# Binder design against a Sphingomicrobium DUF3617 family protein

Target, a DUF3617 family protein from Sphingomicrobium: MKHQLIITGALALALGACGGGTEEAAPAEEEAVAESLTPGAYELTLTTTSISSTDGTDPATALTMDDVVQRNICIGEDGQLPATALLEDGDTCELDSDRARRGRITQALTCTREGNGNLNLQVEGDFTADSIEGTVRTGTYFPGAGDYQLAQAFAATRTGDCS

Starting minibinder: QPELEDDGSFELLMYPDPDDPDNPAEIQVDSKRLPKGFLVQARVKEKDEEDGEEDYVPRNFFFGVKTVDELIAALEEELGAPVEIAEQ

Modelled complex:
């Protein structure tokens, strides 16, 4: 049961239908849904949940299955997860989309890794005023040179003010 | 079988709203990654519950499937909506 999954889409819709006559009275999390993350210091954890070669050579990354990377990041006044927070060193990216609404964030990035080639990322997550969690998926175009697909789970929680 | 564009890519259509079949979302598939799997950028229609505004947002999907039929099935599972080959 791997599953993250099937329950997420369908059950989110069902949450809006609970309890007939009292929906108006509930102080729902929907009313507490943040428009952005609170500026401050966050402790970010990235966990590799899958990685596979797509060209039969060893993946051109040091990440392996179940690796956990921890970082401390600063979210500034824009209340947005910095695109660089989720990247490996050496990647330069353009942000193709960056949407943060209604407690959801999505980012699509096109990147170049010096010496290897192009790669694309998809970030998807749910956030509150002081926390965010989600997934990063990465697909490379490094033909014959360690081409791979990667998925990571990430979570970040506010720990205070940036130093 | 989809018809390929000049660059080897092709399109699928996703129907996120069964009550609005005239406004499917386009999904562009990069076929040059066959048989390694697909990089898919889809423009997913999102509706803002407060103001009703709809917008298309690029999203990248990465599937390790090797056929278009498997890709369609993976996209339908991921997106929760019907997907079909776009007619050219």
């Amino acid at each position: 049961m791997k599953h993250q999954l099937i329950i997420t889409g369908a059950l989110a819709l069902a949450l809006g239908a609970c309890g007939g006559g009292t929906e108006e009275a509930a102080p729902a999390e929907e009313e507490a849904v943040a428009e952005s993350l609170t500026p401050g210091a966050y402790e970010l954890t990235l966990t590799t949940t899958s990685i596979s070669s797509t060209d039969g050579t060893d993946p051109a990354t040091a990440l392996t299955m179940d690796d956990v990377v921890q970082r401390n990041i600063c979210i500034g006044e824009d209340g947005q997860l910095p695109a660089t927070a989720l990247l490996e060193d050496g990647d330069t990216c353009e942000l193709d989309s960056d949407r943060a609404r209604r407690g959801r964030i999505t980012q699509a990035l096109t990147c170049t890794r010096e010496g290897n080639g192009n790669l694309n990322l998809q970030v998807e997550g749910d956030f509150t005023a002081d926390s965010i969690e989600g997934t990063v998926r990465t697909g490379t175009y490094f033909p014959g040179a360690g081409d791979y697909q990667l998925a990571q789970a990430f979570a970040a929680t506010r720990t205070g003010d940036c130093s | 079988q989809p018809e390929l564009e000049d660059d080897g890519s092709f399109e699928l259509l996703m129907y996120p709203d069964p009550d609005d079949p005239d406004n499917p979302a386009e999904i562009q598939v990069d076929s040059k990654r066959l048989p390694k799997g697909f990089l898919v950028q889809a423009r997913v229609k999102e509706k803002d519950e407060e103001d009703g505004e709809e917008d298309y947002v690029p999203r990248n999907f990465f599937f390790g499937v090797k056929t278009v039929d498997e890709l369609i099935a993976a996209l339908e599972e991921e997106l929760g909506a019907p997907v079909e080959i776009a007619e050219q």

All structures and binding effects here were computed and should not be taken as experimental findings.

## Trial 1

The model said that p.Glu50Leu, p.Val57Asp and p.Phe62Gln greatly weakened the interface. In the starting design, binder Phe62, on strand 4, had rested against target Asn120, Arg137, Thr138 and Gly139, while the other replaced residues only grazed the target. The variant had no reliable placement, possibly because glutamine could not replace that broad aromatic surface.

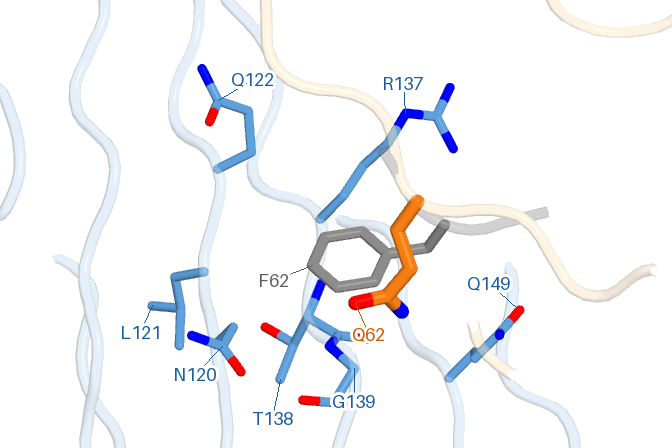
The p.Phe62Gln variant is laid onto the earlier pose near target Asn120 and Arg137 to Gly139, with the old side chain gray, the new orange and target residues blue. These views use one predicted model apiece and draw its polar contacts as dashes; the text goes by what most predictions agree on, which may be fewer bonds.

## Trial 2

The variant with p.Asp55Gln, p.Val57Ala, p.Arg59His and p.Phe63Met was predicted to perform far worse than the current lead, still the starting design. It could not be placed with confidence. Neutralizing binder loop residue Asp55 removed a salt bridge to target Arg99, a plausible cost, since the other positions made only marginal contact.

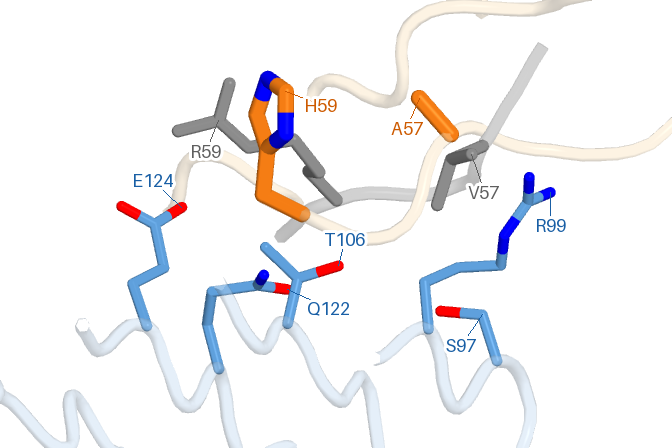
Here p.Arg59His and p.Val57Ala are overlaid on the earlier pose beside target Ser97, Arg99, Gln122 and Glu124.

## Trial 3

Next for a look were p.Arg33Pro, p.Arg59Gly and p.Phe62Trp, which severely impaired predicted binding and left the pose uncertain. Tryptophan may have been too bulky for the target patch around Gly139, but proline and glycine could equally have destabilized binder strands 2 and 4.

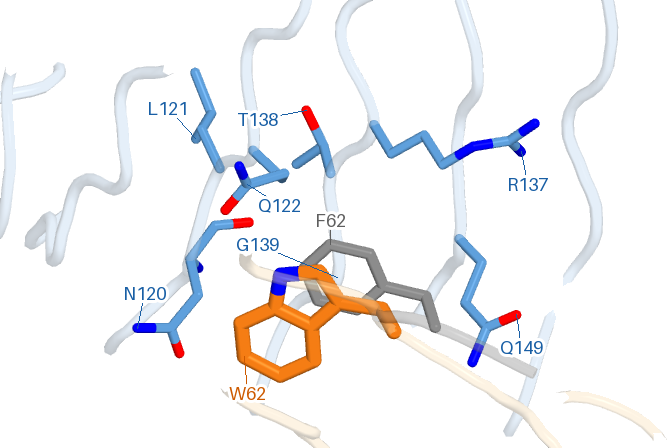
The p.Phe62Trp variant is set on the earlier pose by target Asn120, Arg137 and Gly139.

## Trial 4

When p.Arg33Tyr, p.Glu50Asp and p.Phe63Tyr were evaluated, the computed call was strongly unfavorable. The original residues had only brushed target Tyr141, Arg102 and Gln149, respectively, so the contacts did not explain why no dependable pose emerged.

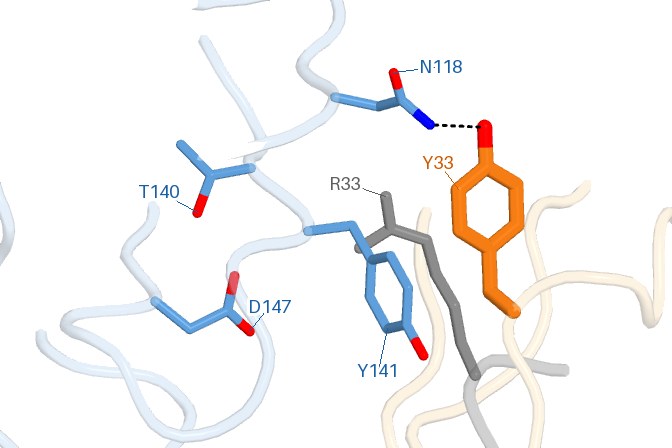
The p.Arg33Tyr substitution is shown with target Thr140, Tyr141 and Asp147.

## Trial 5

According to the model, p.Leu39Asn, p.Glu50His, p.Asn60Gly and p.Gly64Ala weakened the interface. Binder Leu39 had leaned on target Asn120, and binder Asn60 had hydrogen-bonded to the backbone of target Leu121 and, through its own backbone, to target Gln122. Glycine offered no side-chain amide, which may have contributed to the unresolved pose.

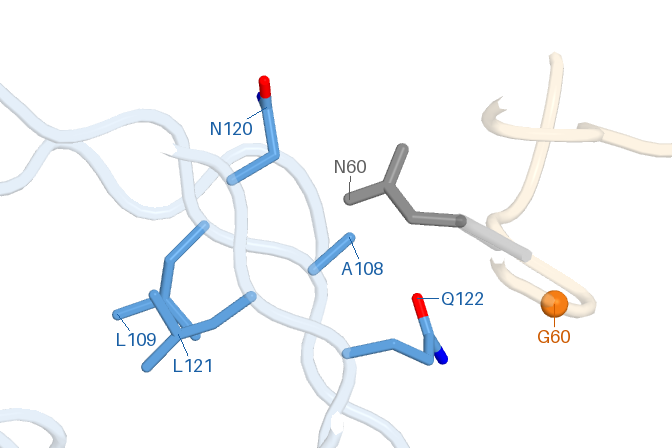
The p.Asn60Gly variant is superposed on the earlier pose next to target Leu121 and Gln122.

## Trial 6

With p.Lys36Arg, p.Phe38Tyr, p.Val57Pro and p.Phe62Met, the binder was predicted to do much worse than the current lead and had no trustworthy pose. Binder Lys36 had touched target Thr54, but the likelier liabilities were a flexible methionine replacing the flat ring at 62 and a proline within strand 4.

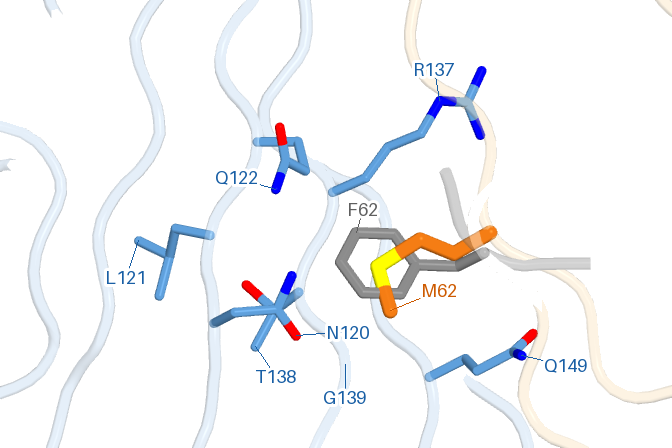
The p.Phe62Met substitution appears against target Asn120, Arg137, Thr138 and Gly139.

## Trial 7

Also worth examining were p.Val57Ile, p.Pro58Ala and p.Arg59Pro, which sharply reduced modelled binding. Binder Pro58 had lain against target Ser97 and made a backbone hydrogen bond to it. Moving the proline one position along may have distorted this stretch, though without a credible pose no single substitution could be blamed.

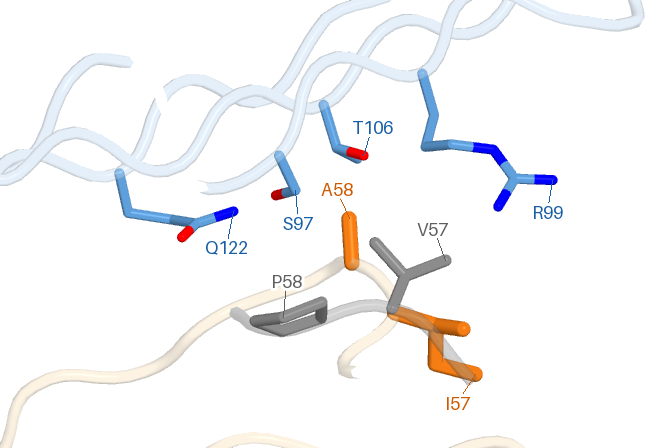
Here p.Pro58Ala and p.Val57Ile are laid onto the earlier pose near target Ser97, Arg99 and Thr106.

## Trial 8

For p.Arg33Val, p.Phe38His, p.Asp51Glu and p.Asn60Ser, the predicted effect was heavily unfavorable, and placement was again uncertain. Of these binder residues, only Asn60 had made substantial contact. Serine may have been too short to reach the backbone of target Leu121.

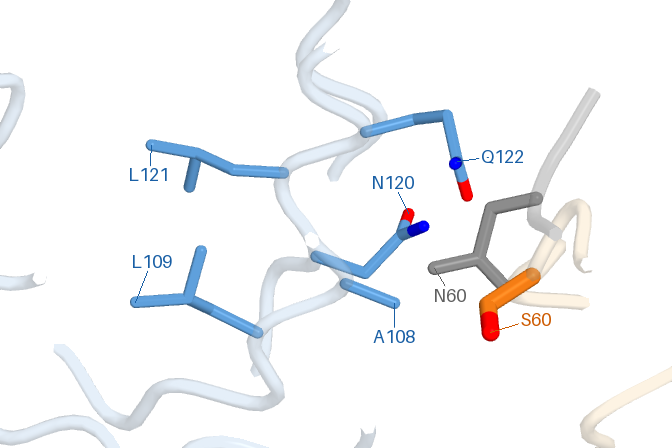
The p.Asn60Ser substitution is drawn with target Asn120, Leu121 and Gln122.

## Trial 9

The model indicated that p.Arg33Met and p.Val57Pro greatly weakened the interface, leaving no convincing pose. Neither original residue had done more than skim the target. Proline lacks a backbone NH and suits strands poorly, so the damage may have been to the binder's own structure.

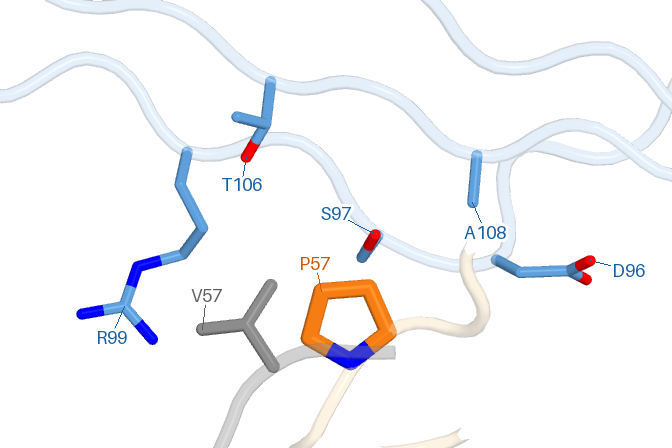
The p.Val57Pro variant is overlaid on the earlier pose beside target Ser97, Arg99 and Thr106.

## Trial 10

The variant carrying p.Leu39Lys, p.Gln41Leu and p.Gly64Ile was predicted to perform far better and became the current lead. The pose shifted. On binder strand 3, Leu39 had simply rested on target Asn120, whereas Lys39 formed a salt bridge with target Asp147 and hydrogen bonds to target Thr54 and the backbones of Thr140 and Tyr148. That oxygen-rich site looked well suited to an amine on a long stem.

Binder Leu41 took over the contact with target Asn120, and binder Ile64 reached target Gln149; neither position had made steady contact before. Lysine offered the most persuasive explanation, but it was not tested alone.

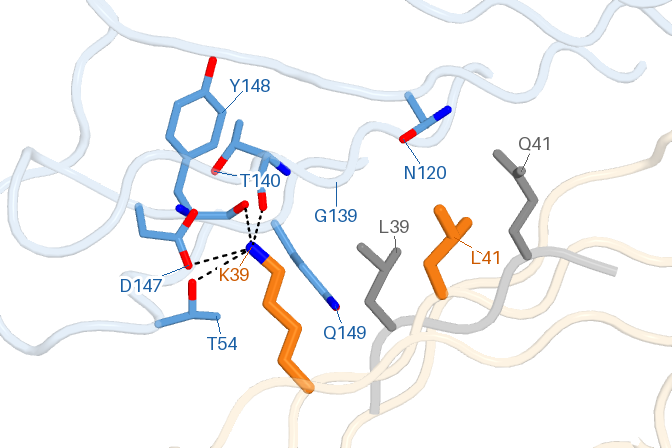
Here p.Leu39Lys and p.Gln41Leu are shown with target Thr54, Asn120 and Asp147, the old binder laid onto the new pose.

## Trial 11

The next look was at p.Leu34Arg, p.Gly52Asp, p.Arg59Val and p.Phe61Arg, which improved predicted binding and were all carried forward. Binder Arg59 had paired with target Glu124 but sat close to the like charge of target Arg99. Val59 kept the contact with target Gln122, while binder Arg61 took over the Glu124 salt bridge from a previously idle position. Relocating the charge probably relieved repulsion.

Binder position 34 traded contact with target Thr54 for a salt bridge to target Asp147. Binder Asp52 made no steady contact, and Ile64 lost its contact with target Gln149.

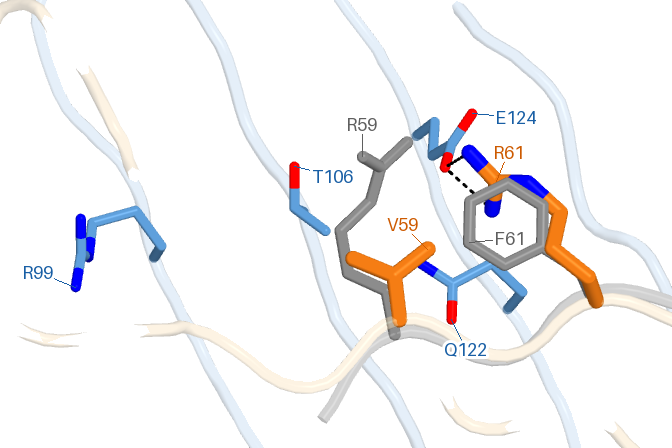
The p.Arg59Val and p.Phe61Arg substitutions appear with target Arg99, Gln122 and Glu124.

## Trial 12

On evaluation, p.Asp30Pro, p.Lys32Pro and p.Asp51Leu drew a strongly unfavorable prediction, with no reliable pose. Binder Asp51 had formed salt bridges with target Arg99 and Arg101, which leucine could not do. The prolines may also have disrupted binder strand 2.

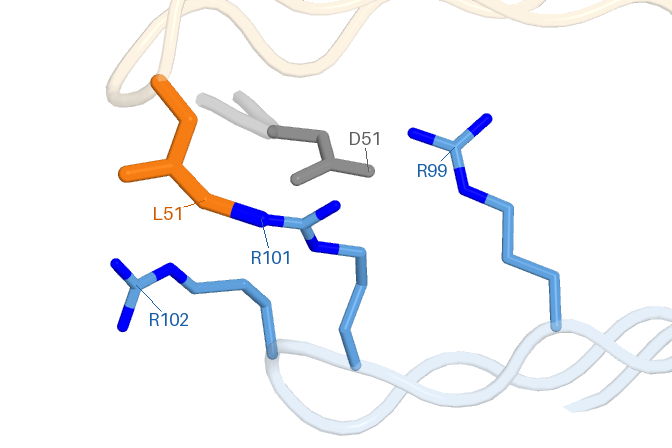
The p.Asp51Leu substitution is shown beside target Arg99, Arg101 and Arg102.

## Trial 13

The model said that p.Val57Ile and p.Pro58Val strengthened the interface, and this variant became the current lead. Binder Val57 had contacted target Arg99; the larger isoleucine also reached target Ser97 and Thr106. Binder Val58 kept the backbone hydrogen bond to target Ser97. Both new residues are beta-branched and favor strands, which may have helped. Isoleucine had also appeared in trial 7, suggesting that its companions caused that loss.

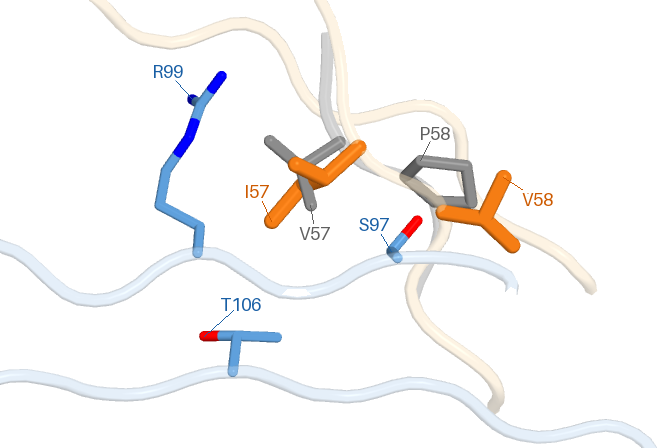
Here p.Val57Ile and p.Pro58Val are drawn with target Ser97, Arg99 and Thr106.

## Trial 14

With p.Arg61Tyr, p.Phe62Leu and p.Ile64Gln, the binder was predicted to fare far worse than the current lead. Binder Tyr61 lost the salt bridge to target Glu124. Binder Leu62 still touched target Thr138 and Gly139 but no longer Asn120, Leu121 or Arg137. Binder Gln64 kept isoleucine's contact with target Thr54, so the other changes seemed more costly.

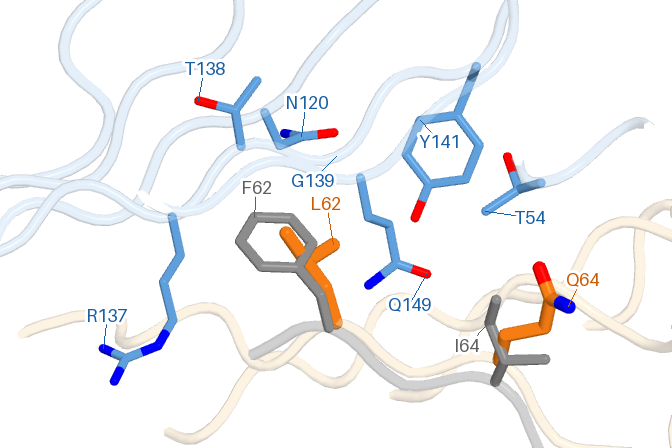
The p.Phe62Leu and p.Ile64Gln substitutions are shown with target Thr54, Asn120, Thr138 and Gly139.

## Trial 15

Also meriting a look were p.Lys32Arg, p.Pro35Lys and p.Phe62Tyr, which impaired modelled binding. Binder position 32 stayed peripheral, and Lys35 lost proline's contact with target Asp55. Binder Tyr62 retained most of the ring's contacts and added hydrogen bonds to the backbones of target Asn120 and Arg137. Those bonds may not have repaid the cost of burying a hydroxyl, or the lost loop proline may have mattered more.

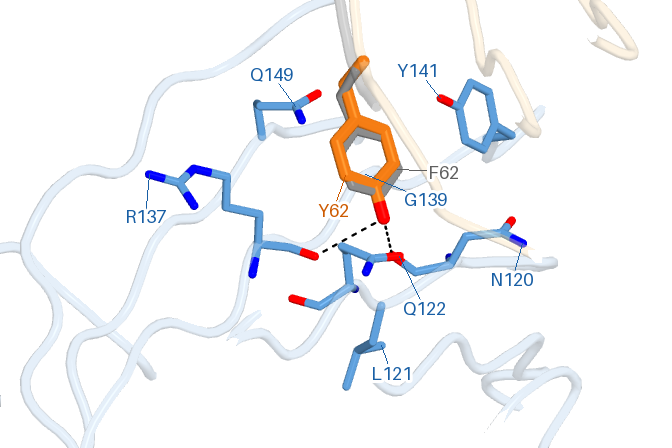
The p.Phe62Tyr substitution appears with target Asn120, Arg137 and Gly139.

## Trial 16

For p.Asp48Ser and p.Ile64Glu, the computed verdict was strongly unfavorable. Binder Asp48 had formed salt bridges with target Arg99 and Arg101, which serine merely grazed, and binder Glu64 lost contact with target Thr54. The pose shifted, and a new salt bridge from binder Glu53 to target Arg99 apparently did not compensate.

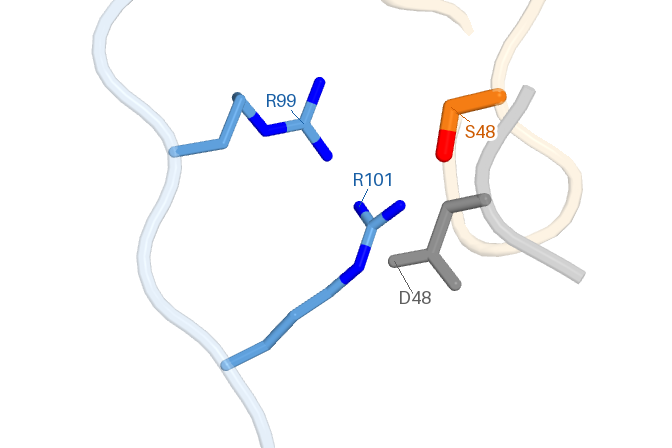
The p.Asp48Ser substitution is drawn beside target Arg99 and Arg101.

## Trial 17

In the model, p.Lys39Leu and p.Asn60Ile greatly weakened the interface. Restoring leucine at binder position 39 erased the salt bridge to target Asp147 and the surrounding hydrogen bonds. Binder Ile60 kept the backbone bond to target Gln122 and touched target Ala108, but lost the bond to target Leu121. Both sites seemed to need polar groups.

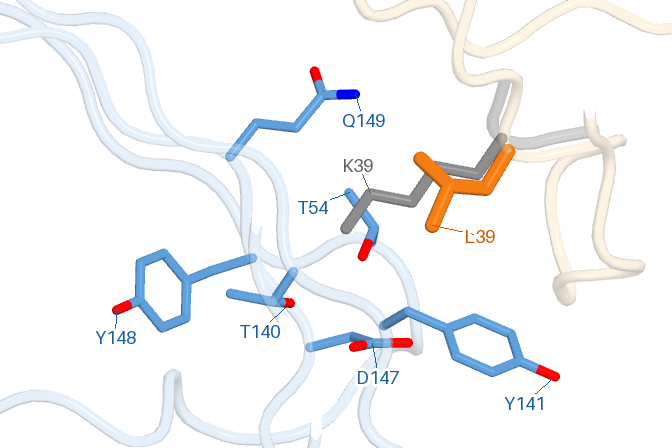
The p.Lys39Leu substitution is shown with target Thr54, Thr140, Asp147 and Tyr148.

## Trial 18

The variant with p.Arg34Met and p.Val59Tyr was predicted to perform far worse than the current lead. Binder Met34 lay against target Tyr141, Pro143 and Asp147 but could not form arginine's salt bridge. Binder Tyr59, perhaps too bulky, lost contact with target Gln122. The pose shifted, pulling binder Lys39 away from some of its partners.

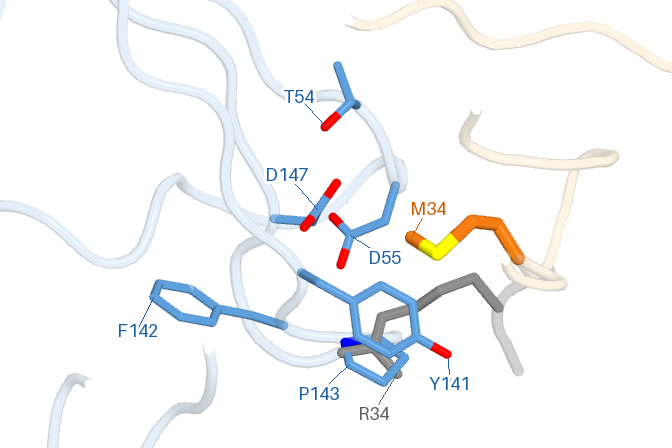
The p.Arg34Met substitution appears with target Tyr141, Pro143 and Asp147.

## The final design

The best design came from trial 13 and combined the substitutions of trials 10, 11 and 13. It was predicted to bind far better than the start, with a confidently modelled interface.

Final sequence: QPELEDDGSFELLMYPDPDDPDNPAEIQVDSKRRPKGFKVLARVKEKDEEDDEEDYIVVNRFFIVKTVDELIAALEEELGAPVEIAEQ

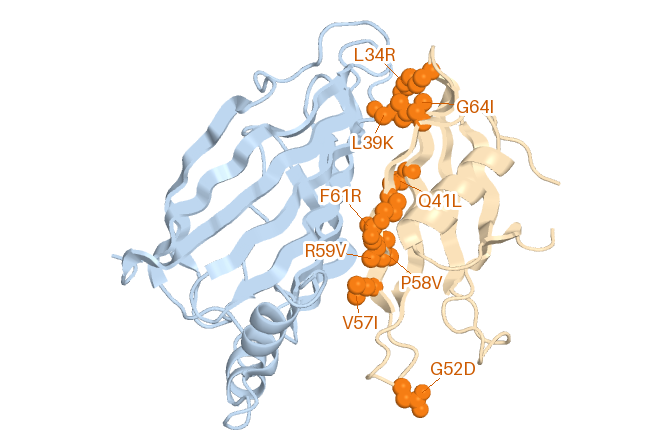
The whole final complex is shown with the target pale blue, the binder pale orange and side chains that differ from the start as orange spheres.

## What this target wants

Substitutions always came in groups, so individual preferences remained inferences. The predictions favored matching the target's charges: binder Lys39 and Arg34 at target Asp147, binder Arg61 at target Glu124, and acidic binder residues at 48, 50, 51 and 55 facing target Arg99, Arg101 and Arg102.

Along binder strand 4, they favored beta-branched side chains at 57 to 59, asparagine at 60 for the backbone of target Leu121, and phenylalanine at 62 over target Asn120 and Arg137 to Gly139. Binder Pro35, Leu41 and Ile64 added nonpolar contact around the edges.

They disfavored removing those paired charges, placing a positive charge near target Arg99, and introducing prolines into the binder's strands. Every variant that replaced binder Asn60 or Phe62 was also predicted to bind less well.